Researcher: The target is a bacterial peptidyl-prolyl cis-trans isomerase, and the binder is a nanobody.

Target sequence: MKKSLLTGLVLSALSLPSFATEVDIHTNLGNIRVDLNEQAAPNTVKNFLRYVDEGFYEGVIFHRVIKGFMVQGGGFTPDLERKTTHRAIAYEGNNGLYNQRGTLAMARTNDPNSATSQFFINHVDNAFLNHGARGGAGYTVFAEVISGMEVVDQIANVPTRTVGSYQNVPSTPVTIEKITRVN

Starting nanobody: QVQLQESGGGLVQAGDSLRLSCAASGRTLSIFTMGWFRQAPGKEREFVAASDYTTSYADSVKGRFTISRNNAKNTVYLQMNSLKPEDTAVYYCVASTSPNFDSMSKPSEYAYWGQGTQVTVSS

Here is the predicted structure of the unmutated complex.
């Protein structure tokens, strides 16, 4: 007992992988807790946390909601005014993570190196968004939902409308009240 | 998977109008960026129009062509007014879905392609 447990206990106590970085996305429909993957997407996670720490996401909406695809937000106020962002970050989507249900990835333009503040939560598995799926860049996965996927499902099911040229806008705003670090 | 089938091409005279239709099967269009490309003989495929986050048009067709869709019928349309001989091409319906927030104007951005419909505009 003493010989094996003492050795095993010491090794187990020294298993100090990078501490998981978790955030809570507080929405008017409920809380979504996500685990950020600093190892797979270090600059993307650093960028996301910069916006979190600045309070950038407070009052920002999920402005593009498509049931059976994804819920996208992080760029617009409820009046559909785009917020000013920091410089775009380089693409990190060749990182071994996949756009599966419950993962978070960065939205961008057709330039893979154009992500800023906007992100989306995959409502279903979206393999066509993965690196290499279309012979080139995909969308950088940087996090996953660890609780509150039922809130994501609620967001995905809200009524939507077209507002000017913007399609799939929630008829009643789905608002990020704040994003907070978990300890 | 999505399968796309164009229709409505044909031979018309300069100044005429023509409406192309594209029927989709497999998945509903409501989740897709839909678009049109065209290819004239000996030329590369060129962007015509897309309906996605925003609606966009190639400069050569702005004010003359209108993209629209009927999601209940799983159909996208290209209304082509004031046709010119330069509009002669095979027209391809295209589809993809992405979280992009700009127009998808490059052929490589579209996962699904129809077989094309010929439009010929005589002078």
């Amino acid at each position: 007992m003493k010989k094996s447990l003492l050795t095993g206990l010491v090794l187990s106590a020294l298993s100090l992988p990078s501490f998981a970085t978790e955030v809570d996305i507080h929405t008017n429909l409920g809380n979504i807790r996500v685990d950020l993957n600093e190892q797979a997407a270090p600059n993307t996670v650093k960028n996301f946390l910069r916006y979190v720490d600045e309070g950038f996401y407070e009052g920002v909406i999920f402005h593009r909601v498509i049931k059976g695809f994804m819920v996208q937000g992080g760029g617009f106020t409820p009046d559909l005014e785009r917020k000013t962002t920091h410089r775009a970050i380089a693409y990190e989507g060749n990182n071994g993570l996949y756009n599966q249900r419950g993962t978070l990835a960065m939205a961008r333009t057709n330039d893979p190196n154009s992500a800023t503040s906007q992100f989306f939560i995959n409502h279903v598995d979206n393999a066509f968004l993965n690196h290499g799926a279309r012979g080139g860049a995909g969308y950088t996965v940087f996090a996953e939902v660890i609780s509150g996927m039922e809130v994501v499902d609620q967001i995905a099911n809200v009524p939507t409308r077209t507002v000017g040229s913007y399609q799939n806008v929630p008829s009643t705003p789905v608002t990020i009240e704040k994003i907070t670090r978990v300890n | 998977q999505v399968q796309l089938q164009e229709s409505g091409g044909g031979l018309v005279q300069a100044g005429d109008s023509l409406r192309l239709s594209c029927a989709a099967s497999g998945r509903t269009l409501s989740i897709f960026t839909m678009g049109w490309f065209r290819q004239a003989p000996g030329k590369e495929r060129e962007f015509v129009a897309a309906s996605d986050y925003t609606t966009s048009y190639a400069d050569s067709v702005k004010g003359r062509f209108t993209i629209s869709r009927n999601n209940a019928k799983n159909t996208v349309y290209l209304q082509m007014n004031s046709l010119k001989p330069e509009d002669t091409a095979v027209y391809y319906c295209v589809a993809s879905t992405s979280p992009n927030f700009d127009s998808m104007s490059k052929p490589s951005e579209y996962a699904y392609w129809g077989q094309g419909t010929q439009v010929t505009v005589s002078s």

How does the starting design sit?

Modeller: The structures and binding effects are all model predictions, so experiments might show something different. Numbering is sequential along each chain, not an antibody scheme.

In the binder's CDR3, Pro99 nestles against target Phe120, Leu129 and Tyr139, while Phe101 lies along the target's Ala107 to Thr109 loop. In CDR2, Tyr53 rests against target Arg64, Phe76 and Tyr166, and Ser51 and Asp52 hydrogen-bond to target Gln167. From CDR1, Ile31 touches target Ile66.

Researcher: What does Pro99Lys do in CDR3?

Modeller: It is predicted to weaken binding. Proline fits against target Phe120, Leu129 and Tyr139, with a backbone hydrogen bond to Gln72. The lysine design has no reliable pose, but a long, charged side chain probably suits this largely nonpolar pocket poorly.

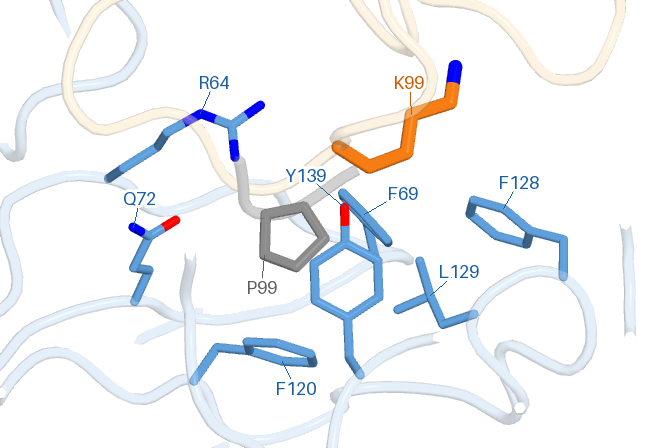
Pro99Lys near target Gln72, Phe120, Leu129 and Tyr139, with the old side chain gray, the new one orange and target residues blue. Only one of the repeated predictions is pictured each time, with dashes for its possible hydrogen bonds; the text follows the consensus of the predictions, so the two can differ.

Researcher: And Phe101Ala, in the same loop?

Modeller: That is computed to be unfavorable. Phenylalanine covers target Ala107, Arg108, Thr109 and Gln118, and pairs backbones with Arg108. Alanine's placement is uncertain, though a methyl group is unlikely to replace the ring's surface.

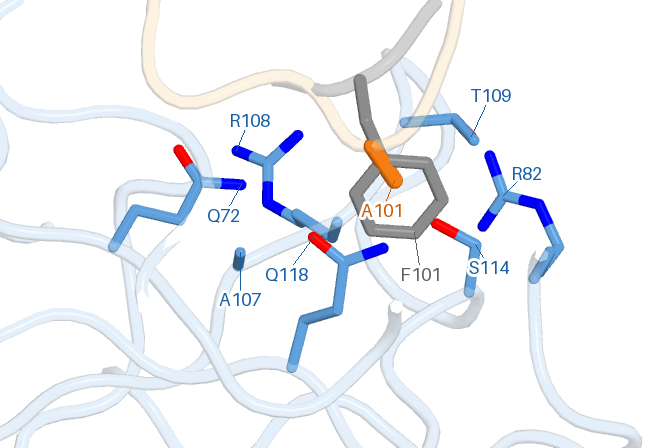
Phe101Ala beside target Ala107, Arg108, Thr109 and Gln118.

Researcher: How does Tyr53Ile fare in CDR2?

Modeller: It is predicted to diminish binding. Tyrosine lies against target Arg64, Phe76 and Tyr166. The mutant gives no dependable pose, but I infer that a flat aromatic face suits these neighbors better than a branched chain.

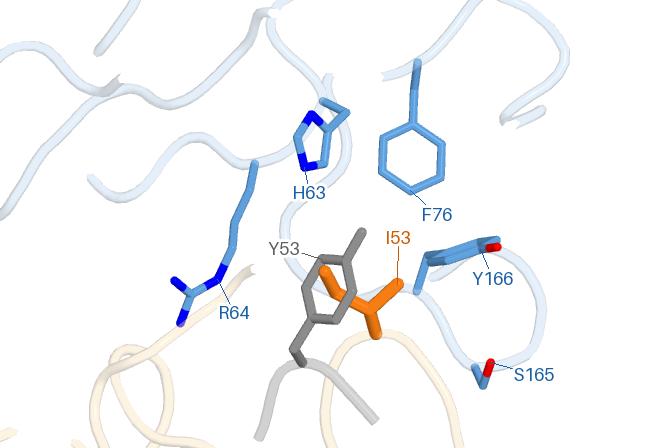
Tyr53Ile near target Arg64, Phe76 and Tyr166.

Researcher: What about Ser103Lys in CDR3?

Modeller: Predicted binding is about the same. Serine only grazes target Asn110, so there may be little to lose, and lysine's position is unresolved. The starting design remains the best design so far.

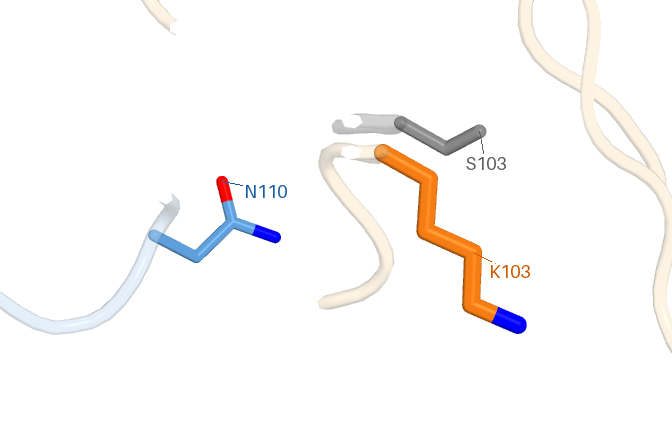
Ser103Lys near target Asn110.

Researcher: Suppose CDR3 takes Ser96Glu, Pro99Thr and Met104Tyr together?

Modeller: The combination is computed to be unfavorable. Ser96 and Met104 have no consistent target partners, whereas Pro99 occupies the pocket. Losing proline is a plausible cause, but the pose is uncertain and the mutations cannot be judged separately.

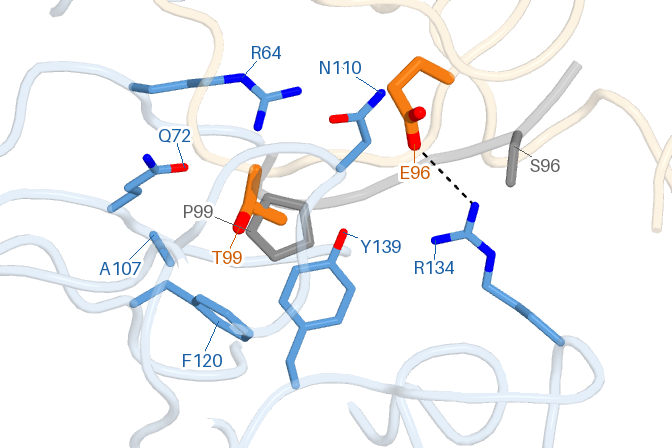
Pro99Thr and Ser96Glu, with target residues including Gln72, Phe120, Arg134 and Tyr139.

Researcher: And Thr54Ile in CDR2 with Ser98Thr in CDR3?

Modeller: The pair is computed to be roughly neutral, so neither is kept. Thr54 only brushes target Ser165. Ser98 hydrogen-bonds to target Arg64 through its backbone, which threonine could also do, although no trustworthy pose confirms that.

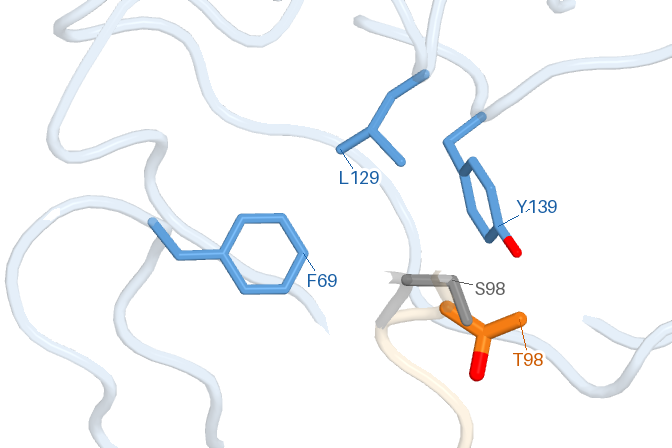
Ser98Thr near target Phe69, Leu129 and Tyr139.

Researcher: What happens with Ala111Tyr in CDR3?

Modeller: It is predicted to strengthen binding, giving a new best design so far. Both residues only skim target Arg134, so local contacts do not explain the gain. Elsewhere, binder Ile31 reaches target Phe69 and binder Tyr53 pairs backbones with target Gln167, so the effect may be indirect.

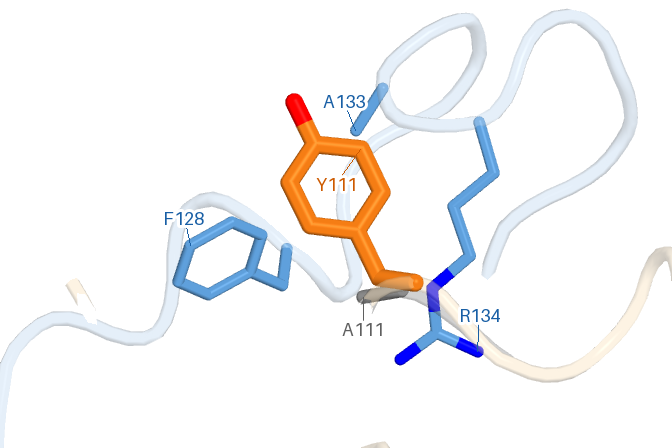
Ala111Tyr near target Phe128, Ala133 and Arg134.

Researcher: On that design, what about Asp52Leu in CDR2 with Thr97Leu and Glu109Asp in CDR3?

Modeller: Together they are predicted to boost binding, and all carry forward. Leu97 trades threonine's backbone hydrogen bond to target Arg134 for contact with target Phe69 and Phe128, a natural match for a nonpolar chain. Binder Asp109 gives up glutamate's contacts with target Asn110 and makes a backbone hydrogen bond to Arg134.

Leu52 loses aspartate's salt bridge to target Arg64 and its backbone bond to Gln167. Binder Ser51 and Tyr53 also lose their bonds to Gln167, and Ile31 leaves Phe69. Leu97 may outweigh these losses, but no design isolates it.

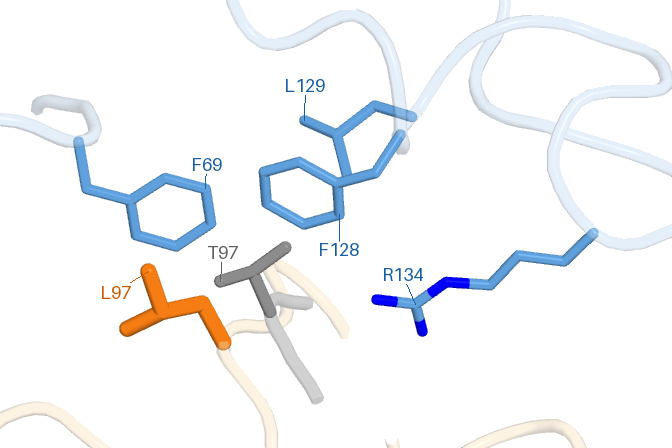
Thr97Leu beside target Phe69, Phe128, Leu129 and Arg134.

Researcher: What does Tyr53Trp do in CDR2?

Modeller: It leaves predicted binding essentially unchanged and is not kept. Tryptophan retains target Arg64, Phe76 and Tyr166 and adds His63 and Val169, but tyrosine's backbone hydrogen bond to Ser165 disappears. The changes may offset each other.

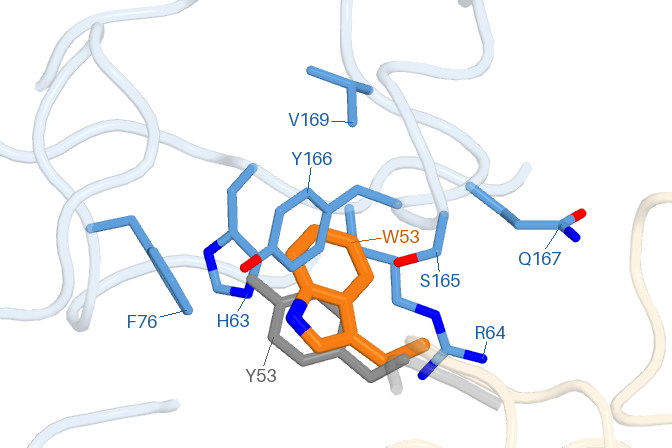
Tyr53Trp among target His63, Arg64, Phe76, Ser165, Tyr166 and Val169.

Researcher: And Leu52His next door?

Modeller: This mutation is computed to be favorable and joins the best design so far. Leucine sits loosely by target Arg64, Ser165 and Gln167, whereas histidine makes a backbone hydrogen bond to Gln167. Binder Ser51 and Tyr53 regain their bonds to Gln167 too, and Tyr53 now leans against it. Histidine seems to help seat the whole loop.

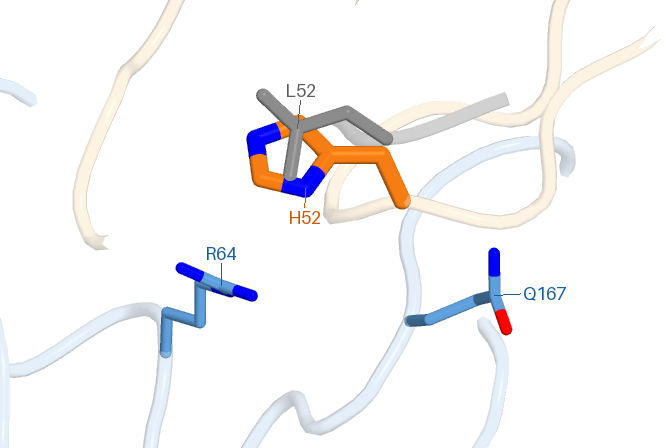
Leu52His near target Arg64 and Gln167.

Researcher: How does Pro99Phe fare in CDR3?

Modeller: It is predicted to weaken binding greatly. Phenylalanine keeps target Gln72, Phe120 and Tyr139, loses Leu129, and reaches Phe69, Met70, Ala107 and Arg108. The pose shifts, bringing CDR1 against target Phe128, while binder Tyr53 loses target Phe76 and both it and Ser51 lose their bonds to Gln167. The larger ring probably fits only by unseating CDR2.

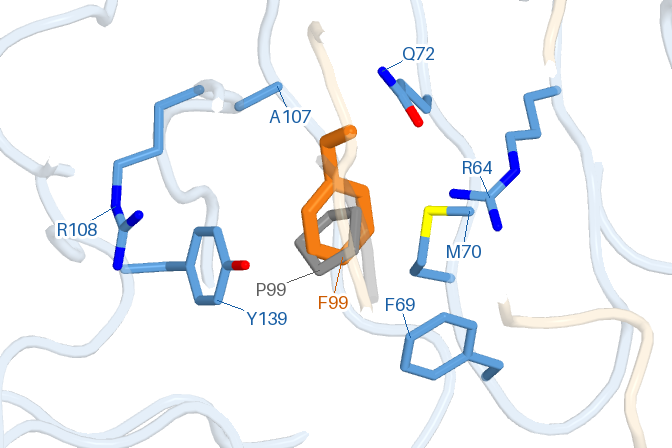
Pro99Phe among target Phe69, Met70, Gln72, Ala107, Arg108 and Tyr139.

Researcher: What about His52Gln in CDR2 with Tyr111Asp in CDR3?

Modeller: The pair is predicted to diminish binding. Gln52 lacks histidine's backbone bond to target Gln167, and binder Ser51 and Tyr53 lose contacts there too. Tyr111, which by now rests against target Arg134, gives way to a salt bridge from aspartate. That bridge and new hydrogen bonds from binder Leu97 and Ser98 apparently fail to compensate, though either mutation could be responsible.

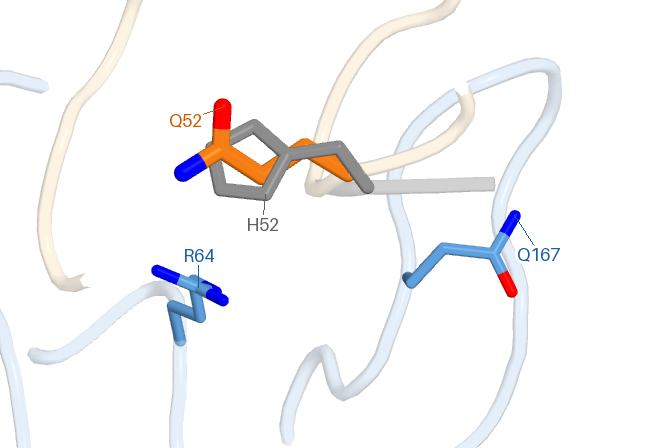
His52Gln near target Arg64 and Gln167.

Researcher: And Tyr53Trp in CDR2 combined with Leu97Met in CDR3?

Modeller: They are predicted to strengthen binding, and both enter the best design so far. Tryptophan keeps tyrosine's contacts and adds target Val169, while methionine meets target Phe69 and Phe128 just as leucine does. Binder Ser51 and His52 lose their bonds to target Gln167. Flexible methionine may fit the rings better, but tryptophan's neutral result comes from a design with Leu52, so the credit stays unassigned.

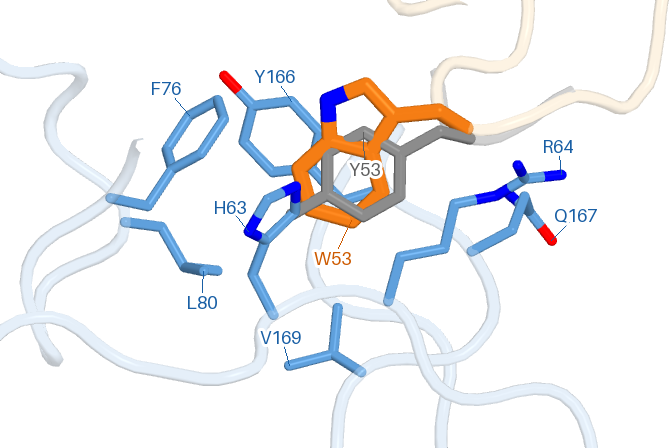
Tyr53Trp among target His63, Arg64, Phe76, Tyr166, Gln167 and Val169.

Researcher: What does Asn100Ser do in CDR3?

Modeller: It is computed to be unfavorable. Asparagine touches target Thr109 and Tyr139 and hydrogen-bonds to the latter. Serine bonds instead to target Asn110 and the Arg108 backbone, and binder Asp102 gains contact with Asn110. The longer amide's reach to Tyr139 appears to be worth more.

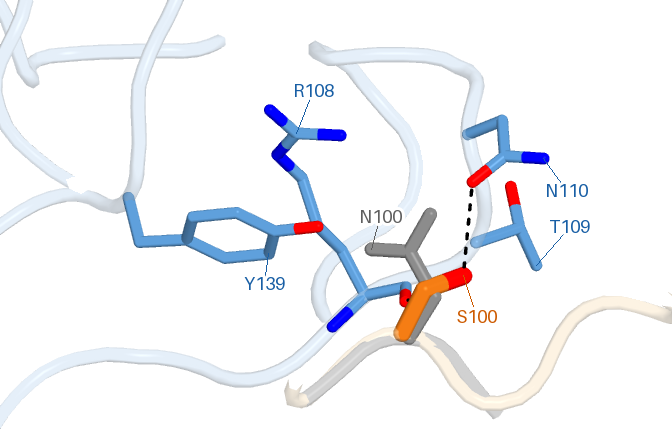
Asn100Ser near target Arg108, Thr109, Asn110 and Tyr139.

Researcher: And Pro99Ile beside it?

Modeller: That is predicted to diminish binding sharply. Isoleucine keeps proline's nonpolar partners and adds target Phe69, Met70 and Ala107, but loses the backbone bond to Gln72. Although CDR2 regains bonds to target Gln167, binder Ile31, Met97 and Asn100 lose packing against target Ile66, Phe69 and Tyr139, respectively. The pocket seems to favor proline's compact ring and constrained backbone, as might be expected of a prolyl isomerase.

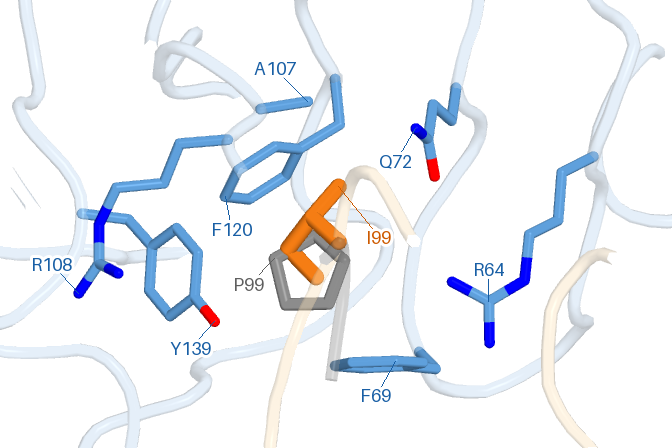
Pro99Ile among target Phe69, Gln72, Ala107, Phe120 and Tyr139.

Researcher: How about Thr55Ile in CDR2?

Modeller: It makes little difference to predicted binding, so threonine stays. Both residues pair backbones with target Ser165. Isoleucine replaces a hydrogen bond to target Gln167 with packing against it, apparently an even trade.

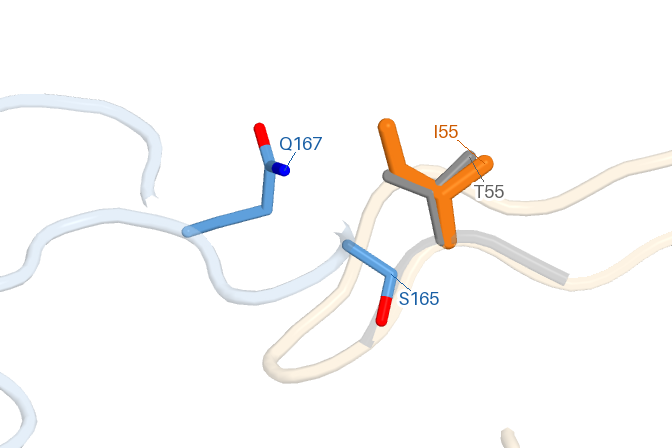
Thr55Ile near target Ser165 and Gln167.

Researcher: What about Asn100Ser together with Asp102Phe in CDR3?

Modeller: They are computed to be strongly unfavorable. Asn100 normally bonds to target Tyr139, while Asp102 lies against target Thr109 and bonds to the Asn110 backbone. The mutant cannot be placed reliably. Since Asn100Ser alone costs less, the bulky ring probably adds to the damage along this polar loop.

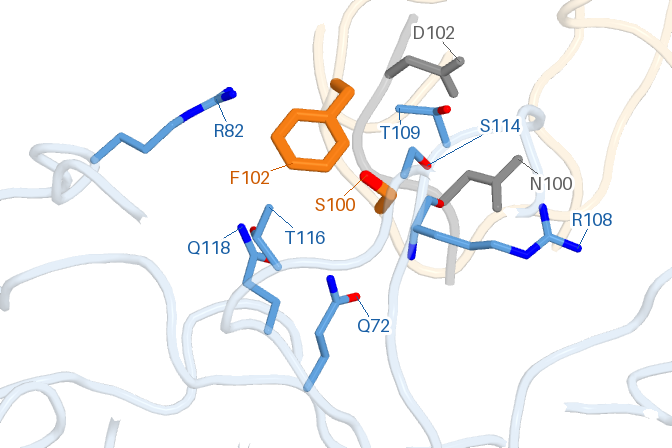
Asn100Ser and Asp102Phe near target Arg108, Thr109, Ser114 and Gln118.

Researcher: Which design is best overall?

Modeller: The one carrying Asp52His, Tyr53Trp, Thr97Met, Glu109Asp and Ala111Tyr. It is predicted to bind far better than the start, and its interface is modelled with confidence.

Final nanobody: QVQLQESGGGLVQAGDSLRLSCAASGRTLSIFTMGWFRQAPGKEREFVAASHWTTSYADSVKGRFTISRNNAKNTVYLQMNSLKPEDTAVYYCVASMSPNFDSMSKPSDYYYWGQGTQVTVSS

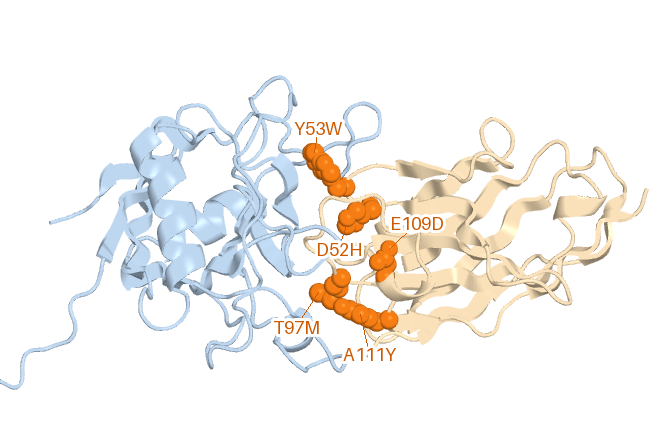
The final complex, with the target pale blue, the binder pale orange and side chains that differ from the start as orange spheres.

Researcher: So what does this target want from a binder?

Modeller: The predictions favor a CDR3 with proline at 99, in the pocket formed by target Phe120, Leu129 and Tyr139. Next to it they favor Asn100 reaching target Tyr139, Phe101 covering the target's Ala107 to Thr109 loop, and probably a small polar residue such as Asp102. The better designs also put a nonpolar chain at 97 against target Phe69 and Phe128, and tyrosine at 111 by target Phe128 and Arg134.

In CDR2, they favor an aromatic residue at 53 against target Arg64, Phe76 and Tyr166, histidine over leucine at 52, and backbone pairing with target Ser165 and Gln167. Binder positions 55 and 103 appear more tolerant.

They argue against replacing Pro99, shrinking the side chains at 53, 100 or 101, and assuming that an added salt bridge or extra contact helps when neighboring residues lose their hold.